Designing a nanobody against a Mesorhizobium Hpt domain

This site on an Hpt domain-containing protein from Mesorhizobium poses a mixed chemical problem. Its helices present greasy side chains alongside charged arginines, small polar residues and glycines, so a binder must cover nonpolar surface without stranding polar groups. All structures and binding outcomes here come from a model, and none has been measured.

Target sequence: MISDPWNQIRKRFVERCRGDLHRLRESRSSGAYRDSAETLSVLVAIAHSLAGAGGTLGFPEISSRAVELESLLIEGKIDDRTSAALDQLIQAVETVSDRSD

Starting nanobody, the initial lead: QVQLQESGGGLVEAGGSLRLSCLGSGLISSLKIIGWFRQAPGKEREFVASIMSSDGDLNYADSVKGRFTISRDNAKNTVYLQMSSLKPEDTAVYYCAGKKKRGKSVWGQGTQVTVSS

Predicted starting complex, target first:
């Protein structure tokens, strides 16, 4: 593929993923989204943003994991399925963040 | 099918301002990302600014950050680029472009902006 005009935005998305990764790990470790509507809302916003941008910019694994997490959070299903979905999103974001050097 | 048409280019003195418009002939809200690019003579096309439709996230090239503002008016089916503090190095043909989730980017024909010193 010769030049993709959106490559600069894709690169910025990868850099944003590094910041989002830290936020996702903190949410997973603290578990505060289970008892705080504010913290839950922040996690939903991160998932929503990753789902849309990931799908648009060519990161389908991030997009699909983010969609699944967002769906569980909105449905109010805060259980082991939610924790597993968050772990899978973290792993997908880690893969993109670590390999882009 | 979305088609894009730019307008608002012209000659402006350094330090001046200009607003570009990008009018869609189909709904620009169907584009997952929409933005502006520019190409100066003898140079490759470069990214200027974009809006991610899913969350409204804005991005700017470092060379224009703080001077240019991208915005969207869905009721008018139009995307704008407000340019201020213009410099001679901003001289270029400016293109509006967008992309659906899957598929090729759609491009306007371009509008010339010339900044004189």
């Amino acid at each position: 593929m010769i030049s993709d005009p959106w490559n600069q935005i894709r690169k910025r998305f990868v850099e944003r993923c590094r910041g989002d990764l830290h936020r996702l790990r903190e949410s997973r470790s603290s578990g505060a989204y289970r008892d705080s509507a504010e913290t839950l809302s922040v996690l939903v916003a991160i998932a929503h943003s990753l789902a849309g941008a990931g799908g648009t910019l060519g990161f389908p694994e991030i997009s699909s994991r983010a969609v699944e997490l967002e769906s569980l959070l909105i449905e109010g299903k805060i259980d082991d399925r939610t924790s597993a979905a968050l772990d899978q999103l973290i792993q997908a974001v880690e893969t993109v963040s670590d390999r882009s050097d | 099918q979305v088609q894009l048409q730019e307008s608002g280019g012209g000659l402006v003195e350094a330090g001046g301002s200009l607003r570009l418009s990008c009018l869609g002939s189909g709904l620009i809200s169907s584009l997952k990302i929409i933005g502006w690019f520019r190409q100066a003579p003898g140079k490759e096309r470069e990214f200027v600014a974009s809006i991610m439709s899913s969350d409204g996230d804005l991005n700017y090239a470092d060379s224009v950050k703080g001077r240019f503002t991208i915005s969207r008016d869905n009721a008018k089916n139009t995307v704008y680029l407000q340019m201020s503090s213009l410099k001679p190095e901003d001289t270029a043909v400016y293109y509006c472009a967008g992309k659906k989730k899957r598929g090729k980017s759609v491009w306007g024909q371009g509008t010339q902006v010339t900044v004189s010193s």

Numbering runs sequentially along each chain, without an antibody scheme. Substitutions are always in the nanobody, whose binding loops are CDR1, CDR2 and CDR3. Each round is compared with the current lead.

Q: What does G98->W + S105->V do in CDR3?

A: Predicted binding is much weaker. Valine rests against target W6 but cannot keep serine's hydrogen bond to it, while tryptophan, like the glycine, only grazes W6. Nanobody K99 also loses its hydrogen bond to the target's T56 backbone.

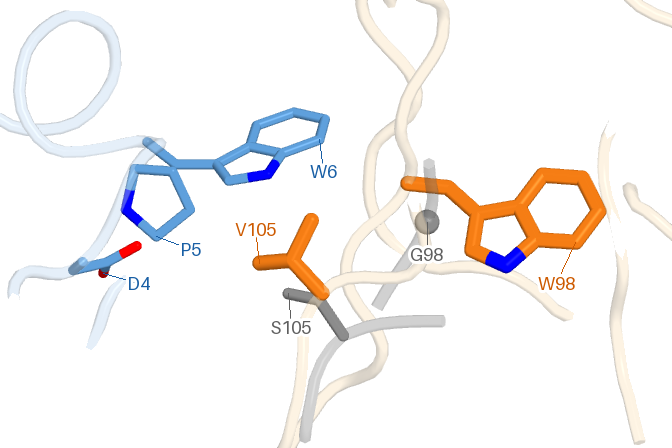
G98->W + S105->V near target P5 and W6, with old side chains gray, new ones orange and target residues blue. Here and below, any dashes link polar atoms that lie close in one sampled model; the text goes by what most predictions agree on, which may be fewer bonds.

Q: How does I33->R in CDR1 + S54->I + D57->N in CDR2 fare?

A: It scores far below the current lead, with no reliable pose. I33 had nestled against target W6, I9 and T56, a largely nonpolar patch that plausibly suits a charge poorly, though the other substitutions may contribute.

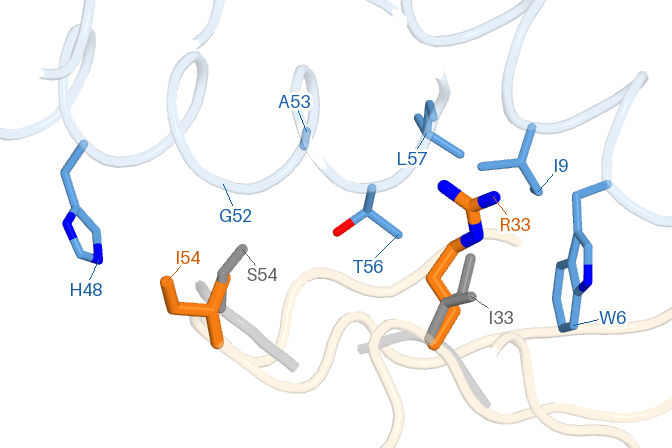
I33->R + S54->I, laid onto the earlier pose, near target W6, I9 and H48.

Q: What follows from I33->V + D55->Y + K101->R, one in each loop?

A: The set is predicted to impair binding severely. Tyrosine covers target A45, H48 and S49 but gives up aspartate's hydrogen bond to S49, and the shorter valine no longer reaches target I9. Arginine's closer contact with target G55 evidently does not compensate.

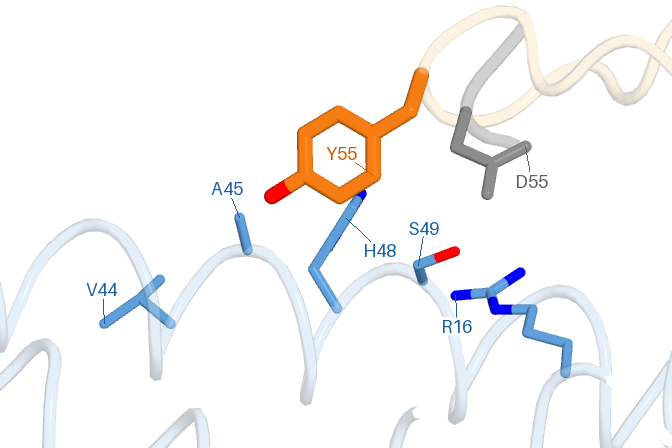
D55->Y beside target A45, H48 and S49.

Q: And I33->V + K99->W, in CDR1 and CDR3?

A: Predicted binding falls sharply. Valine keeps only target W6, losing I9 and T56. Tryptophan lies against W6 and T56, but lysine's hydrogen bond to the T56 backbone is gone.

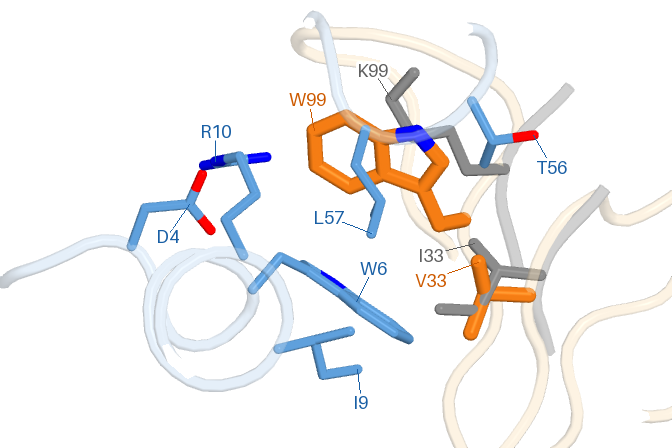
I33->V + K99->W near target W6, I9 and T56.

Q: What happens with S54->Y + D55->R in CDR2 + G98->E in CDR3?

A: This is predicted to be very harmful. Positions 54 and 55, previously hydrogen-bonded to target H48 and S49, lose all steady contact, and glutamate merely brushes target W6. Arginine may be unwelcome so near the target's positive R16.

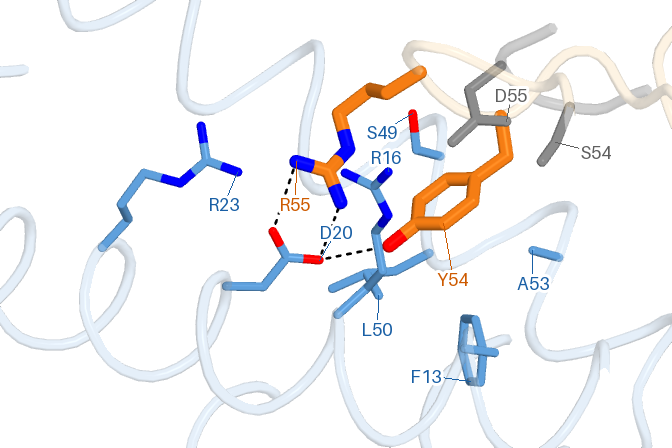
S54->Y + D55->R, with the old binder laid onto the new pose, near target R16 and S49.

Q: What about L31->I + S54->V + R102->P, one in each loop?

A: It is predicted to improve binding and becomes the current lead. Valine trades a backbone hydrogen bond to target H48 for packing against H48, S49 and G52. Proline settles on target T56 and G58, where arginine had no steady partner, and position 31 stays out of contact. Compact side chains may suit these glycine-rich surfaces, though neither is tested alone.

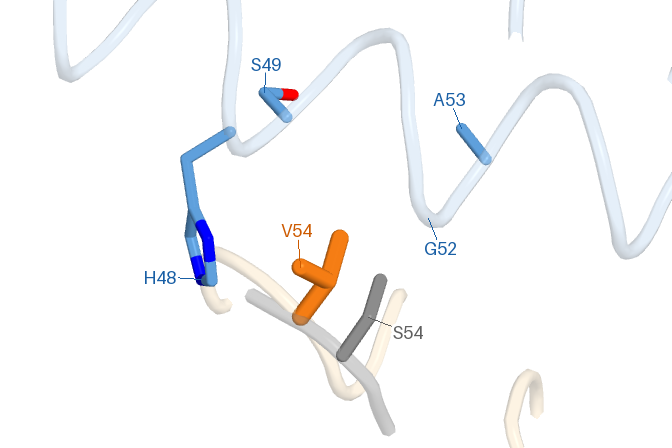
S54->V beside target H48, S49 and G52.

Q: How does K32->W + V54->Q + A97->V, again spanning the loops, compare?

A: It scores far below the current lead. Tryptophan spreads from target T56 onto H48, S49, G52 and A53, while glutamine loses valine's hold there, suggesting that the ring displaces CDR2. Position 97 touches target W6 either way.

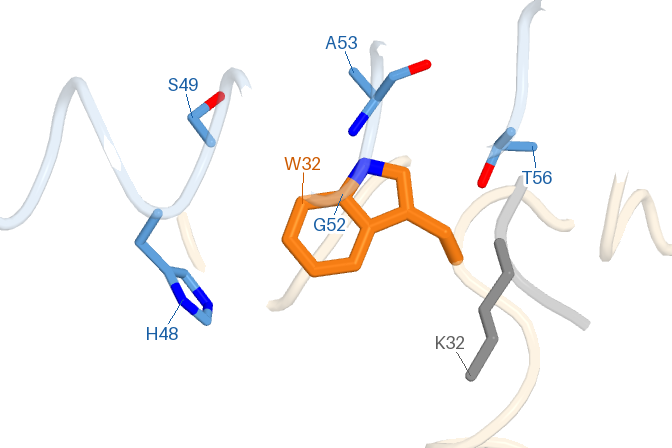
K32->W near target H48, G52 and T56.

Q: What does S53->K + D57->Y do in CDR2?

A: Predicted binding is stronger, and both substitutions are carried forward. Position 53 has no steady contact before or after. Tyrosine replaces a salt bridge to target R16 with packing against it. Aromatic rings often pair well with arginine, which may explain the gain despite the loss of nanobody S105's hydrogen bond to target W6.

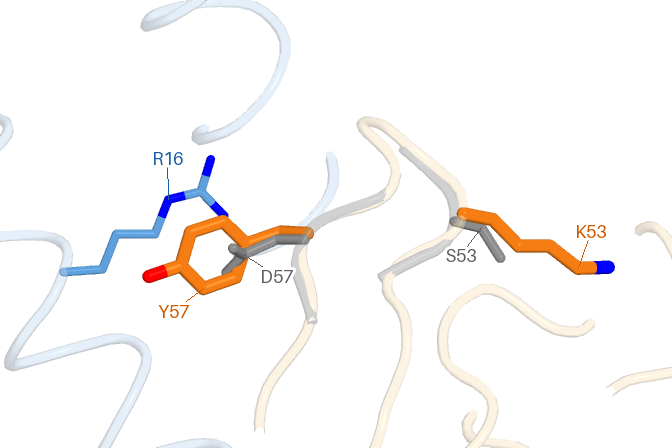
S53->K + D57->Y with target R16.

Q: What comes of K32->L in CDR1 + P102->F in CDR3?

A: The pair is predicted to diminish binding greatly. Leucine preserves lysine's contact with target T56, but phenylalanine gives up proline's seat on T56 and G58 and only skims target G55. The ring may fit this spot poorly.

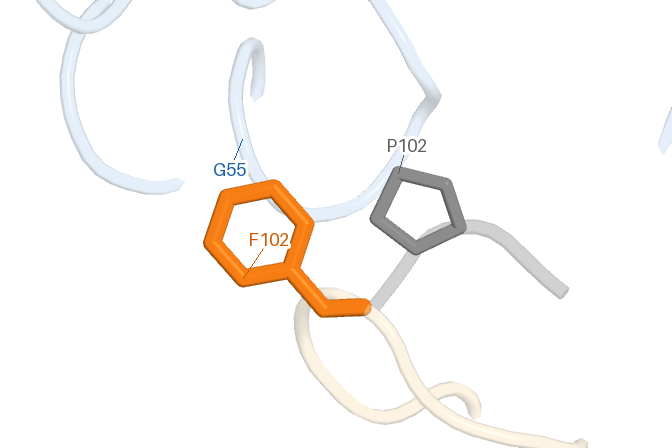
P102->F, with the old binder laid onto the new pose, near target G55.

Q: How does K32->D + I33->L + V54->F + Y57->A, across CDR1 and CDR2, perform?

A: Predicted binding is far weaker. Aspartate still touches target T56, but leucine loses target L57, phenylalanine shifts from target S49 to G52 while keeping H48, and alanine leaves target R16. The blame cannot be apportioned.

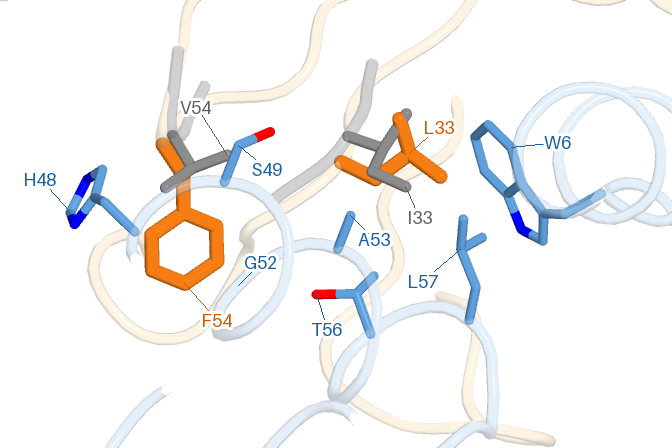
I33->L + V54->F near target W6, H48, G52 and L57.

Q: What about G35->P in CDR1 + D55->T in CDR2?

A: This scores far below the current lead. Proline gains packing on target W6 and I9, but nanobody F37 loses W6. D55 had both a salt bridge to target R16 and a hydrogen bond to target S49, whereas neutral threonine only leans on target H48, probably a costly exchange.

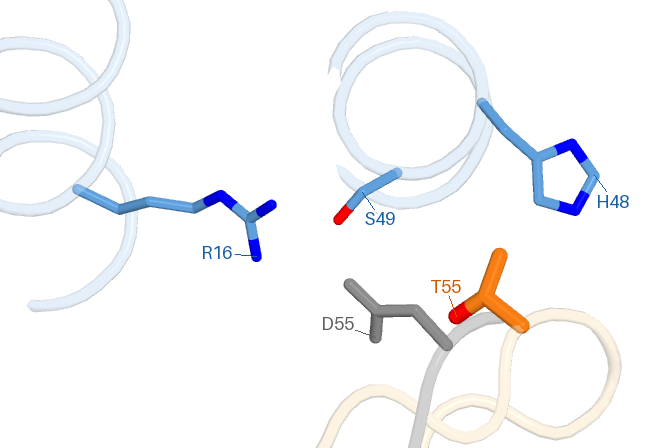
D55->T near target R16, H48 and S49.

Q: What follows from I34->V + M52->F + K101->N + G103->R, across all three loops?

A: The set is predicted to boost binding and becomes the current lead. In CDR2, methionine touched only target A53, while phenylalanine spans I9, A53 and L57, a nonpolar patch suited to a broad ring. Positions 34, 101 and 103 make little or no contact before or after, so F52 is a likely but unproven cause. Nanobody P102 also gains target G55.

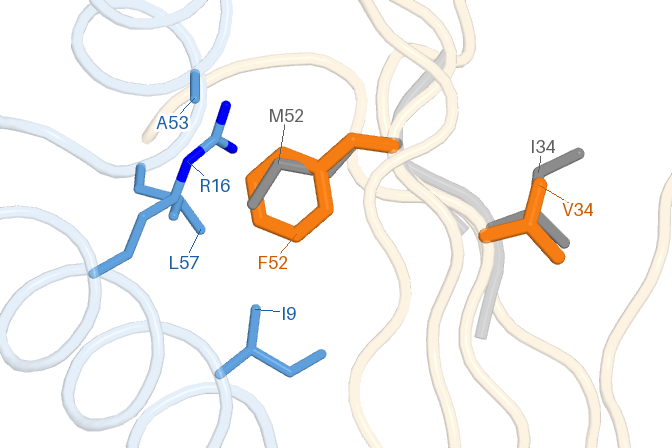
I34->V + M52->F near target I9, A53 and L57.

Q: How does F52->L + V54->M + D55->N in CDR2 + A97->L in CDR3 fare?

A: It is predicted to be very harmful, and no trustworthy pose emerges. It removes the ring covering target I9, A53 and L57 and the charge paired with target R16, and enlarges two small contact residues. Any of these could matter.

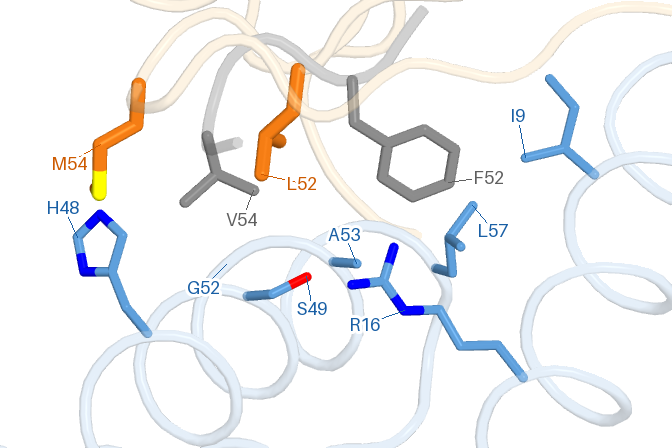
F52->L + V54->M near target I9, H48, A53 and L57.

Q: And S50->G + F52->Q + Y57->W in CDR2 + K99->N in CDR3?

A: Predicted binding drops steeply. Glycine loses target I9. Glutamine keeps target A53 and hydrogen-bonds to the S49 backbone but abandons I9 and L57. Tryptophan extends from target R16 to R12 and F13, and asparagine retains target W6 and T56. The lost nonpolar packing may outweigh the additions.

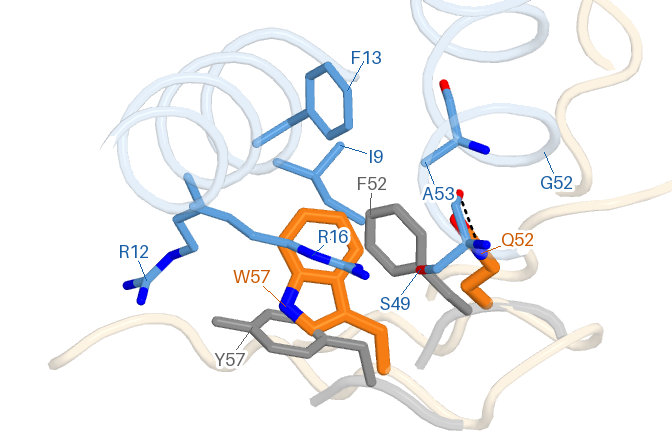
F52->Q + Y57->W near target I9, R16, S49 and A53.

Q: What does K32->Q in CDR1 + K99->S in CDR3 do?

A: It is predicted to impair binding heavily. Glutamine still meets target T56. Serine removes a positive charge near target R10 and keeps W6, but falls short of T56, while nanobody F52 loses target L57. Lysine's reach may matter more than the repulsion it brings.

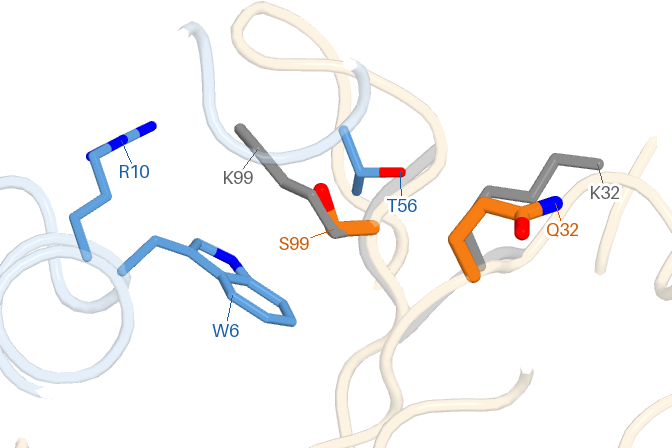
K32->Q + K99->S near target W6, R10 and T56.

Q: What about S50->Q + Y57->S + N59->Y in CDR2 + G98->A in CDR3?

A: The variant scores far below the current lead. Positions 50, 59 and 98 keep their contacts with target I9, R12 and, faintly, W6. Serine swaps packing on target R16 for a hydrogen bond, and nanobody V54 loses target S49. These modest shifts do not clearly explain the drop.

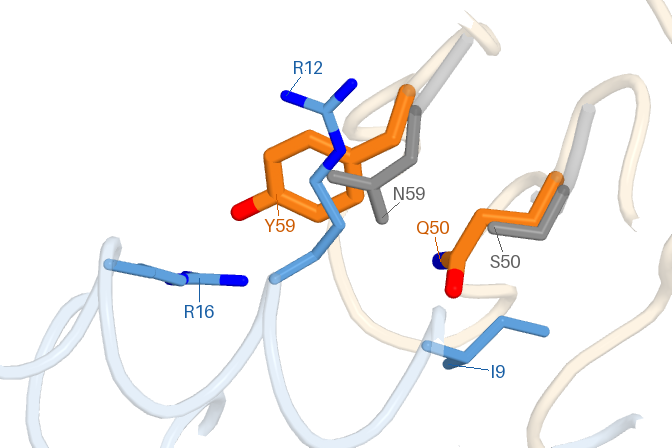
S50->Q + N59->Y near target I9, R12 and R16.

Q: How does I33->P + Y57->F + A97->Y + P102->W, across all three loops, compare?

A: Predicted binding is much weaker, with no dependable pose. Large rings replace alanine at target W6 and proline at target G55, T56 and G58, possibly crowding them. Isoleucine's packing and the hydroxyl of the tyrosine beside target R16 go too, so the cause is unresolved.

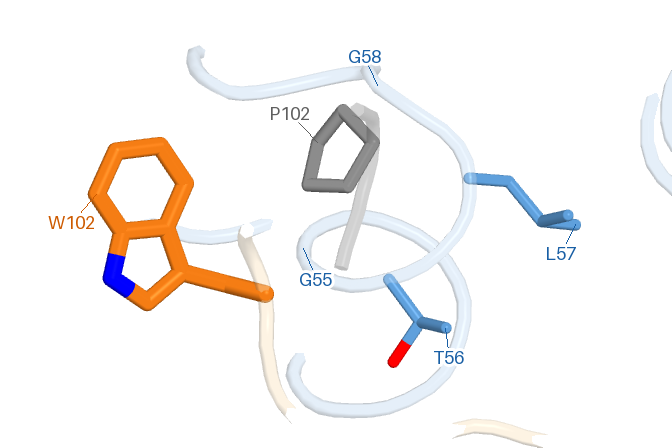
P102->W, laid onto the earlier pose, near target G55, T56 and G58.

The best design carries L31->I + I34->V + M52->F + S53->K + S54->V + D57->Y + K101->N + R102->P + G103->R. It scores far above the start, with a confidently modelled interface.

Final nanobody: QVQLQESGGGLVEAGGSLRLSCLGSGLISSIKIVGWFRQAPGKEREFVASIFKVDGYLNYADSVKGRFTISRDNAKNTVYLQMSSLKPEDTAVYYCAGKKNPRKSVWGQGTQVTVSS

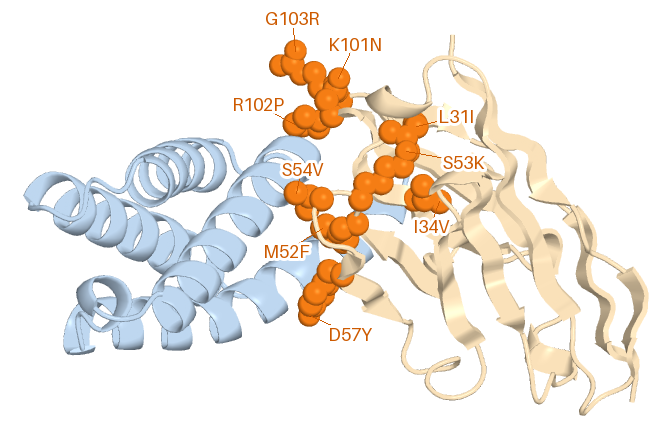
The final complex, with the target pale blue, the binder pale orange and side chains that differ from the start as orange spheres.

What does this target want? With every substitution tested in company, the advice is inferred. The predictions favor nonpolar cover over target P5, W6, I9, A53 and L57, supplied by nanobody I33, F52 and framework residues F37, F47 and W107. They favor compact V54 against target H48 and S49, and P102 against target G55, T56 and G58. Around target R16, they favor Y57 for packing and acidic D55 for a salt bridge, with D55 also hydrogen-bonding to target S49. Nanobody K32 and K99 reach target T56, S105 hydrogen-bonds to target W6, and N59 and Y60 meet target R12.

The predictions disfavor variants that replace I33, D55 or either of those lysines, take the ring from position 52, enlarge positions 97 and 98, or put bulky rings at 54 or 102. Added contacts often accompany weaker predicted binding when established ones are lost.